A glycine sits in one of the strands of the target, a MoaF-related domain-containing protein from Sinorhizobium psoraleae. Having no side chain, it lets a binder come right up to the backbone, and our starting design, an 81-residue helical minibinder, lays a leucine there. All structures and outcomes here are computed from models of the interface, not measured.

Target: MTANNVQAIREGSILSYEWTEGGFTGNVYEVTLLPKGKLTWRGLEGSESGQSAIEDQVTVREVAPGVTQVAWLESVGYTVNLIIVPGEGRVFGLVTNGTEFYPHAGKLREVR

Starting design: DELKLEDFPEFEYDENMSYREFQNELTDWFFEVLEQILARPGLSLDDLDYFLYNGEEEDKELYEELLDKIDEIEEEYKEQQ

Predicted starting complex, target first:
């Protein structure tokens, strides 16, 4: 790990990631963290390419040094929980809507 | 004179838009306005983190008004559905 890879993930951060394991393998997203419990996301590649939304009920929490949880509830009923580990270039996700359960793992492309 | 959120493009949507269409349009509008707000002090979207922690209070108030406007727009859309 270099010091340049240890960037705080907080309101104002823009991060992108790609799923490499799970049902949405190949999907790439960009997420912009905003104040007031909001974020935007945008599908860059894969089955959600061109789709975007603004989501509320966002939690951002560093749960251990260098490990950040970003979680939100989508208006369409999915709960998304990301665990982001910039020092390893990894992201893990769980997407669920109460009956569907989609664990994912992937790579963190950028945090800026 | 002092700029206000009303001096930026207004968001307009078709009541018959699906939620997906509505969110795509709202997101595009949000970034259009956000980029204009950031451009006031000469910043771009890549400077959002810097802006939130170092920006002039007047410009940050416009940004907060934008976020509040998002809430209003989304509530109006939901009431029409």
């Amino acid at each position: 790990m270099t010091a340049n890879n240890v960037q705080a993930i907080r309101e104002g951060s823009i991060l992108s990631y790609e799923w490499t394991e799970g049902g949405f393998t190949g999907n790439v997203y960009e997420v912009t963290l905003l104040p007031k419990g909001k974020l935007t996301w945008r599908g860059l590649e894969g089955s959600e390419s061109g789709q975007s939304a603004i989501e509320d009920q966002v939690t951002v929490r560093e749960v251990a040094p260098g490990v950040t949880q970003v979680a939100w509830l989508e208006s369409v009923g999915y709960t998304v929980n990301l665990i982001i580990v910039p020092g390893e270039g990894r992201v893990f996700g769980l997407v669920t809507n109460g009956t569907e359960f989609y664990p994912h793992a992937g790579k963190l492309r950028e945090v800026r | 004179d002092e700029l206000k959120l009303e001096d930026f493009p207004e968001f307009e949507y078709d009541e018959n838009m699906s939620y997906r269409e509505f969110q795509n349009e709202l997101t595009d509008w949000f970034f259009e306005v956000l980029e204009q707000i950031l451009a006031r002090p000469g910043l771009s979207l890549d400077d959002l983190d810097y802006f939130l922690y170092n920006g002039e209070e007047e410009d940050k108030e416009l940004y907060e008004e934008l976020l509040d406007k998002i809430d209003e727009i989304e509530e109006e859309y939901k009431e029409q559905q």

The binder's first helix lies along target residues Q51 to I54, its second covers R10 to G12, and its third passes P35, K36 and K38. Replacements always refer to the binder, and each candidate is built on the best design so far and compared with it.

## Candidate 1: L48Q, Y63S, D68A

Binder L48 rests on the target's G12, Y63 lies against its P35, and D68 forms a salt bridge with its K36. Swapped into the starting design, these replacements are predicted to impair binding severely. No reliable bound arrangement emerges. Giving up nonpolar packing and a charge pair together is probably too much, though we cannot apportion the blame.

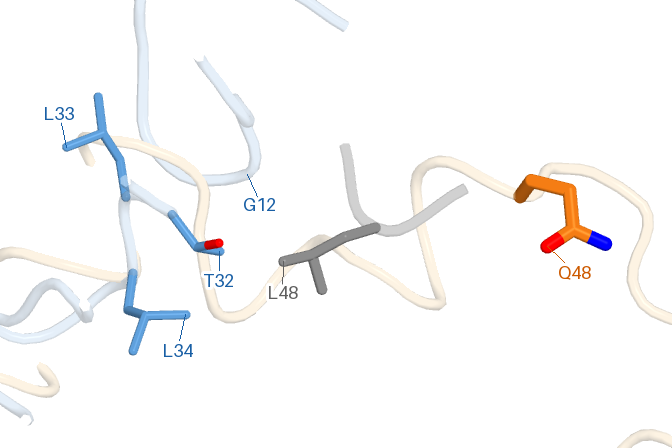
L48Q near target G12, T32, L33 and L34, with the variant laid onto the earlier pose (old side chain gray, new one orange, target residues blue). Each close-up shows one of several predicted models, with close polar atoms joined by dashes; some don't hold up in repeat predictions, and the text doesn't count them.

## Candidate 2: L5I, N24V, Y53E

Binder L5 has no lasting target contact, N24 hydrogen-bonds to the target's Q51 and S52, and Y53 leans on its R10. I'd call this trio a predicted winner, and all three replacements carry forward.

I5 stays clear of the target. V24 gives up the hydrogen bonds but still packs against Q51, while binder T27 picks up a hydrogen bond to S52. E53 forms a salt bridge with R10. Pairing that arginine with an acid is a plausible source of the gain, but no replacement is tested alone.

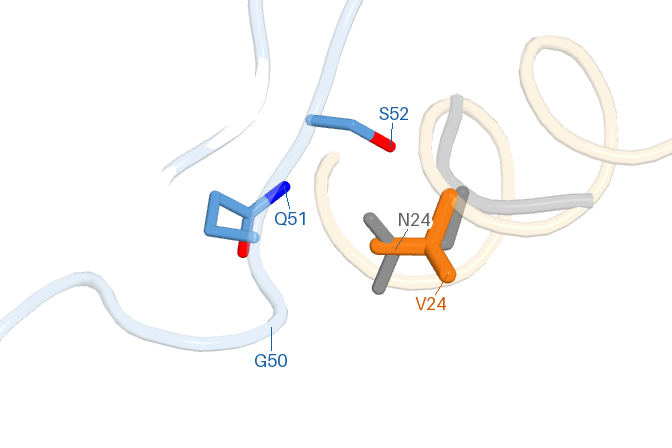
N24V beside target G50, Q51 and S52.

## Candidate 3: E64D

In the best design so far, binder E64 forms a salt bridge with target K36. With E64D, modelled engagement likely remains steady, so E64 stays. Aspartate is one carbon shorter and only grazes the lysine. The bridge seems dispensable, perhaps because binder D68 also pairs with K36.

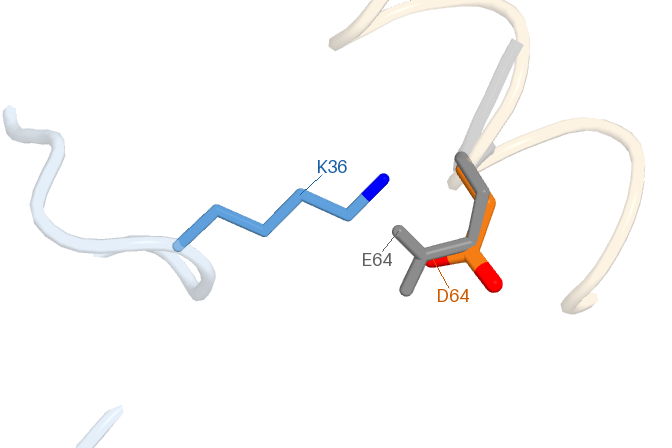
E64D beside target K36.

## Candidate 4: Q23E, L67R, E74N

Binder Q23 packs against target A53 and hydrogen-bonds to the backbone of I54. L67 nestles against the target's P35, K36 and K38, and E74 sits near its like-charged D56. Basically, these replacements push predicted binding far downward.

The model cannot place this binder with confidence. Arginine at 67 would bring positive charge up to the lysines, and glutamate at 23 lacks glutamine's hydrogen-bond donor. Either might outweigh any relief from neutralizing position 74.

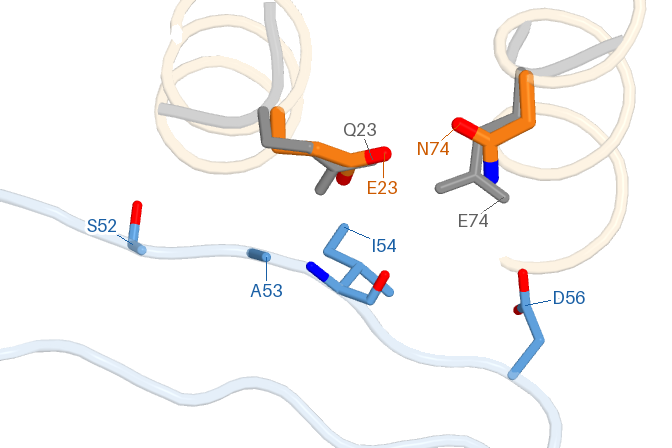
Q23E and E74N near target S52, A53, I54 and D56, with the variant laid onto the earlier pose.

## Candidate 5: Q23K, V24I, L48E

Binder Q23 meets the target's A53 and I54, V24 its Q51, and L48 its G12. This variant's predicted affinity seems far lower than that of the best design so far.

Each new residue keeps its predecessor's partners. Binder T27 shifts its hydrogen bond from target S52 to the I54 backbone, and E64 loses its salt bridge, yet these changes hardly explain so large a drop. Burying a charged glutamate against G12 may be the hidden cost.

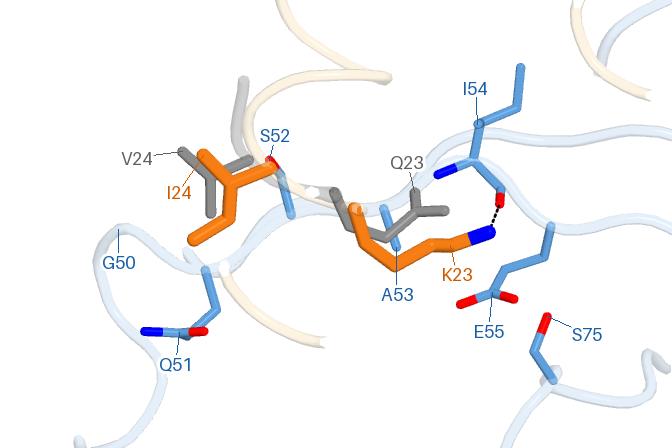
Q23K and V24I with target G50 through E55 and S75.

## Candidate 6: R20Y, V24H, E53D

Binder R20 hydrogen-bonds to target Q51, V24 packs against that same residue, and E53 pairs with target R10. Introduced together, the replacements impair predicted binding.

Y20 lies against the target's Q51 and V76, H24 hydrogen-bonds to its S52 and G50 backbone, and D53 keeps the salt bridge. However, binder T27 loses its bond to S52. The new hydrogen bonds may simply fail to repay those they displace.

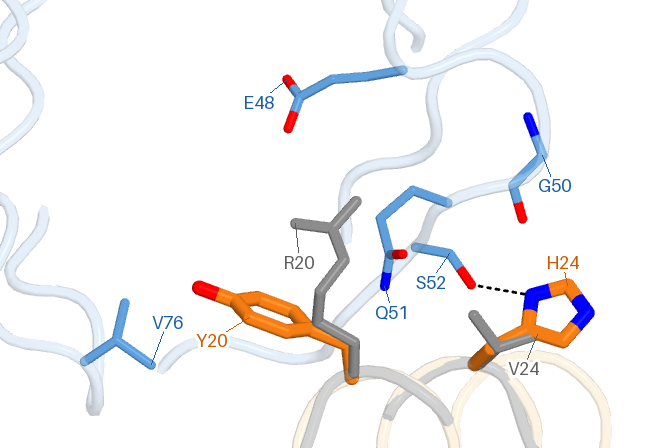
R20Y and V24H among target E48, G50, Q51, S52 and V76.

## Candidate 7: Y63F

Binder Y63 packs against target P35. I'd call Y63F a winner for predicted binding, and it joins the best design so far.

F63 meets the same proline, so the contacts alone do not explain the gain, but this lone replacement earns the credit. Aromatic rings pack well on proline, and removing the hydroxyl probably spares the cost of shedding water from a polar group that has no target partner.

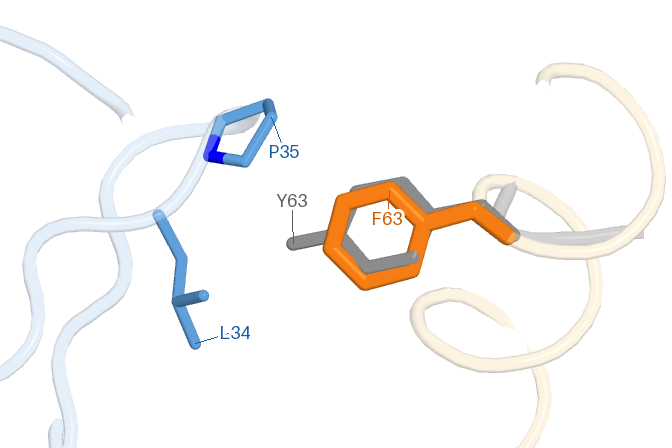
Y63F beside target L34 and P35.

## Candidate 8: E64D

The replacement of binder E64, still paired with target K36, returns with F63 now next door. Engagement likely holds steady in the prediction, and E64 is retained. D64 again scarcely reaches the lysine, reinforcing the inference that this bridge adds little.

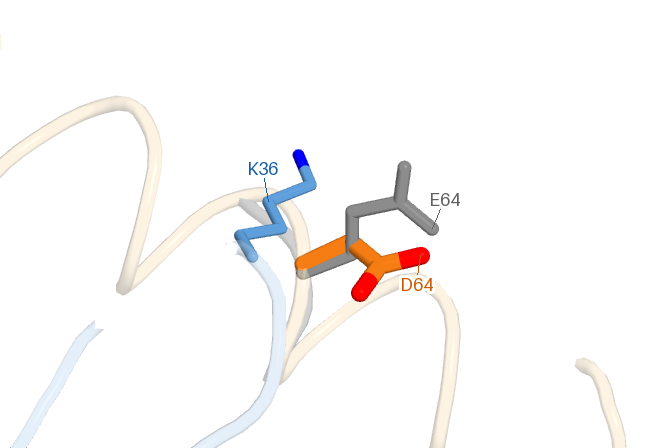
E64D and target K36.

## Candidate 9: E10T, E15P, E65D

Binder E10 and E15 lie in a loop and E65 in the third helix, all without lasting target contacts. Basically, the replacements move predicted binding nowhere, and none is kept. The new residues also stay off the target, which probably explains why even a backbone-restricting proline is tolerated.

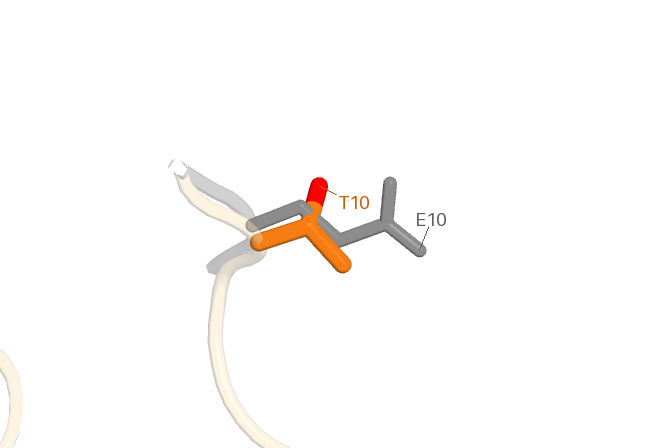
E10T, with no target residue near enough to draw.

## Candidate 10: L45I

Binder L45, in a loop, just brushes target I14. Seemingly, the variant's computed affinity matches that of the best design so far, so L45 remains. Isoleucine touches I14 just as lightly, and rebranching such a peripheral side chain presumably buries little extra surface.

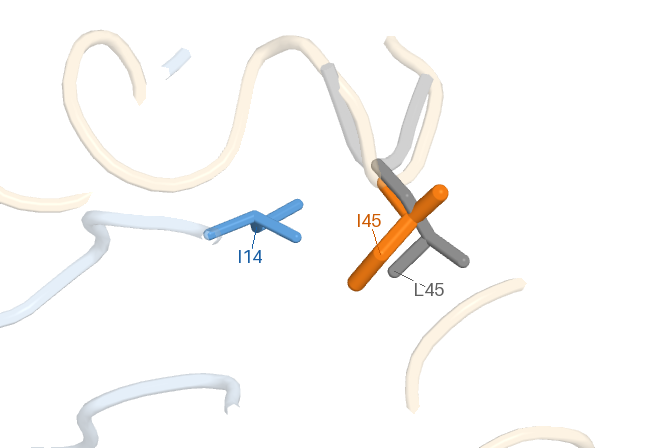
L45I beside target I14.

## Candidate 11: Y19L, R20M, E64W

Binder Y19 packs against target S75 and V76 and hydrogen-bonds to S75. R20 now pairs with the target's E48, and E64 with its K36. Swapped in together, these replacements leave predicted binding essentially unaltered and are not adopted.

L19 still covers S75 and V76, M20 settles on Q51, and W64 reaches P35. Nonpolar packing may compensate for the lost polar links, or those links may be worth little, as exposed ones often are.

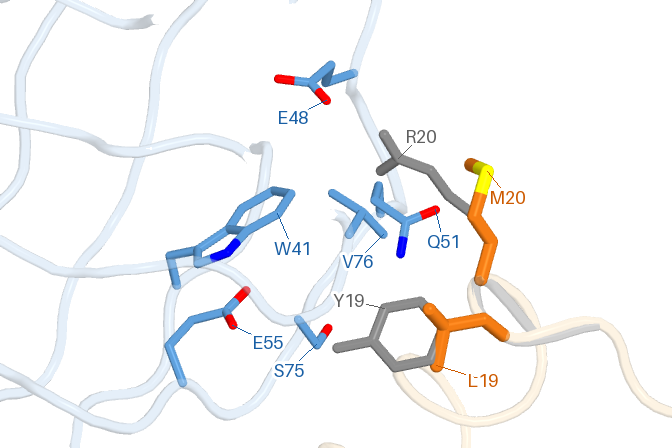
Y19L and R20M among target W41, E48, Q51, E55, S75 and V76.

## Candidate 12: E10T

Binder E10, away from the interface, is now replaced alone. I'd call E10T neutral for predicted binding, and it is set aside. Threonine finds no partner either, consistent with candidate 9.

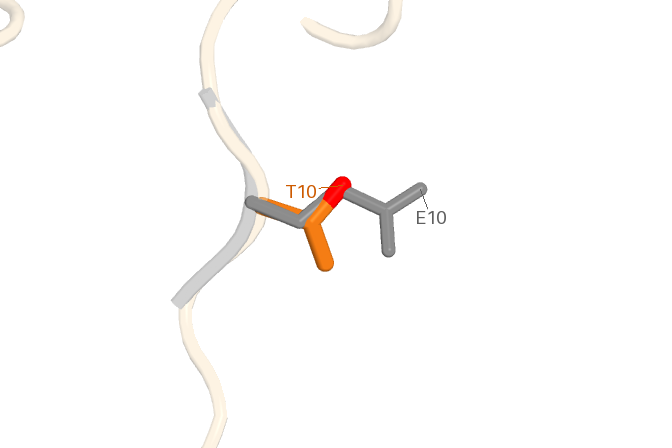
E10T, with no target residue in close range.

## Candidate 13: D68T, D71A, E74R

Binder D68 and D71 form salt bridges with target K36 and K38, respectively, while D71 and E74 both lie near the target's acidic D56. This variant's modelled engagement likely fades.

R74 pairs with D56 and hydrogen-bonds to the I54 backbone, but T68 and A71 lose touch with the target. Binder Q23 switches its hydrogen bond from I54 to S75, L26 leaves I54, and L67 leaves P35. Fixing the repulsion apparently does not cover the lost bridges and loosened packing.

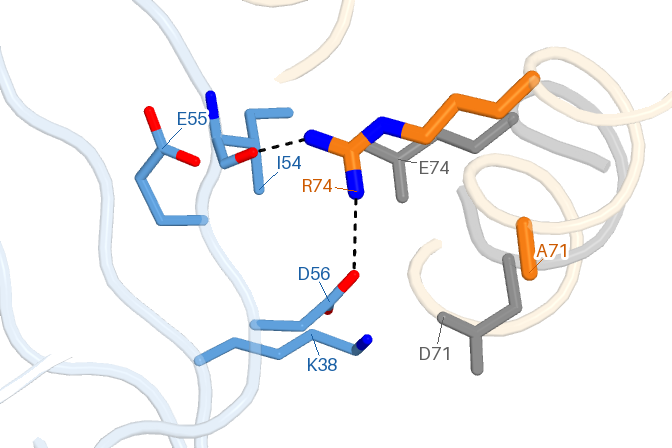
E74R and D71A near target K38, I54, E55 and D56.

## Candidate 14: Q36M

Binder Q36 sits in the first helix without a stable target contact. Basically, Q36M leaves computed binding where it is, so glutamine stays. Methionine finds no partner either, and a nonpolar side chain presumably helps only if it has something to cover.

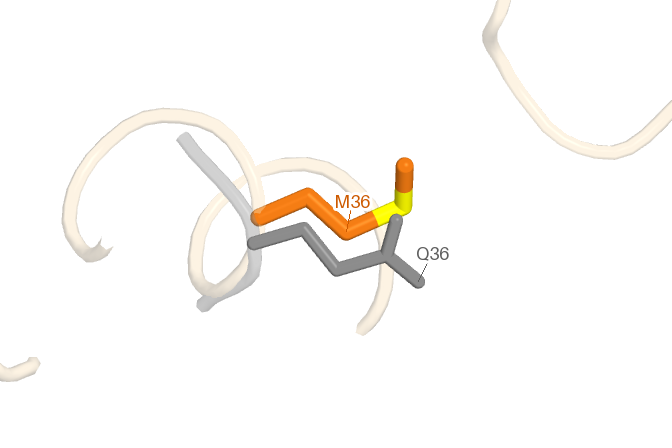
Q36M, with no target residue near enough to show.

## Candidate 15: L48V, L52Y, E64Y

Binder L48 covers target G12, L52 packs against the target's E11 and P35, and E64 pairs with its K36. Predicted affinity appears far lower than for the best design so far.

V48 hardly reaches G12. Y52 keeps P35 and hydrogen-bonds to E11, while Y64 lies against P35 and K36. Since position 64 has tolerated both aspartate and tryptophan, suspicion falls on the others: valine may leave a gap, and tyrosine at 52 may crowd the site.

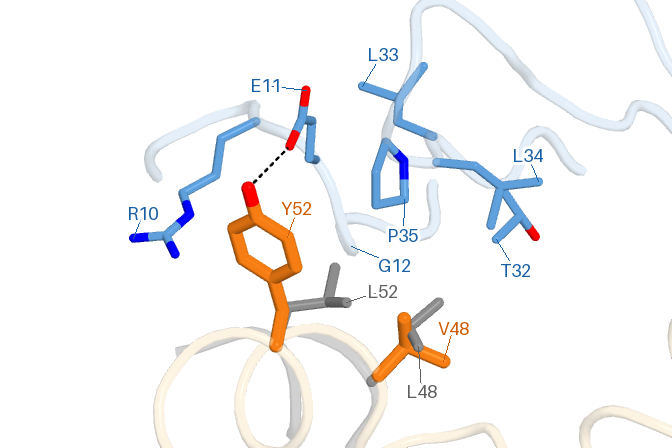
L52Y and L48V near target R10 through G12 and T32 through P35.

## Candidate 16: Q23M, L48N, E53D

Binder Q23 holds the target's A53 and I54 backbone, L48 rests on its G12, and E53 pairs with its R10. Together, these replacements are predicted to impair binding sharply.

The binder shifts position. M23 moves to target S75, N48 hydrogen-bonds to R112, and D53 no longer holds R10. Binder Y19, V24 and L26 lose packing contacts, while R20, T27 and F31 gain others. Aspartate at 53 kept its bridge in candidate 6, so its failure here may follow from the shift, with 23 and 48 the likelier causes.

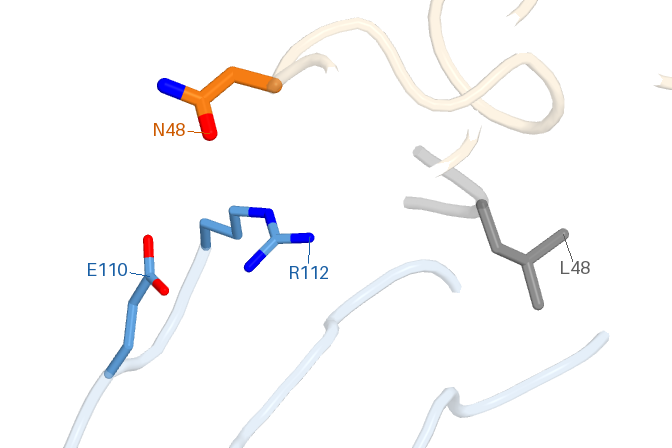
L48N near target E110 and R112, with the old binder laid onto the new pose.

## Candidate 17: D46E

Binder D46 packs against target R112 and forms a salt bridge with it. I'd call D46E neutral in the prediction, so D46 remains. The longer glutamate makes only glancing contact, suggesting that this pairing contributes little.

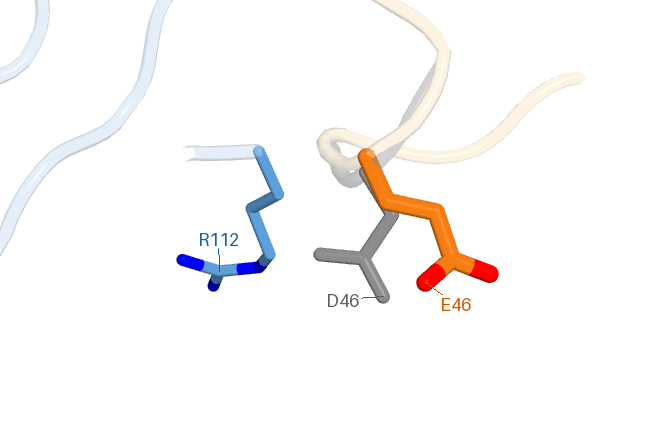
D46E beside target R112.

## What this target wants

The best design overall is candidate 7, carrying L5I, N24V, Y53E and Y63F. Its interface is modelled with confidence, and its predicted binding is far better than the starting design's.

Final design: DELKIEDFPEFEYDENMSYREFQVELTDWFFEVLEQILARPGLSLDDLDYFLENGEEEDKELFEELLDKIDEIEEEYKEQQ

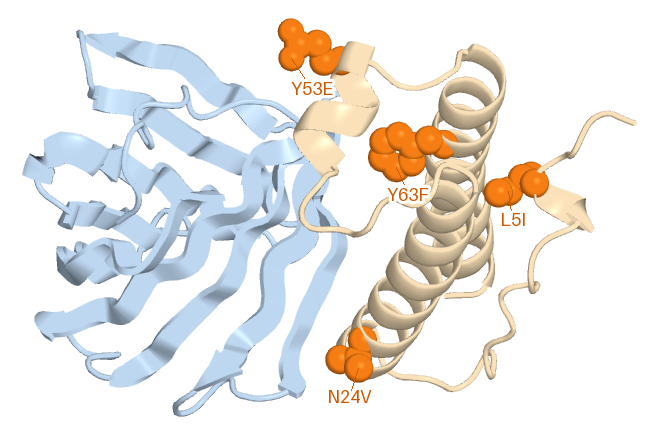
The final complex, with the target pale blue, the binder pale orange and side chains that differ from the start as orange spheres.

The predictions favor nonpolar cover for the target's G12 and P35: leucine at binder position 48 for the glycine, and leucines at 52 and 67 with phenylalanine at 63 for the proline. They also favor keeping Q23 against the target's I54 backbone. Every candidate replacing L48 or Q23 fares far worse, although always alongside other replacements. Binder L26, F30, F31 and I70 pack on the surface formed by target L34, T40 and I54, but remain untested.

Around this core, the favored design meets positive charges with acids: binder D49 and E53 at target R10, D68 at K36, and D71 at K38. Valine suffices at binder position 24, while 19, 20, 45, 46 and 64 appear tolerant of the replacements that leave predicted binding steady.

The predictions argue against polar or smaller residues over G12, positive charge beside the target's lysines, and giving up established packing to gain a new hydrogen bond or salt bridge.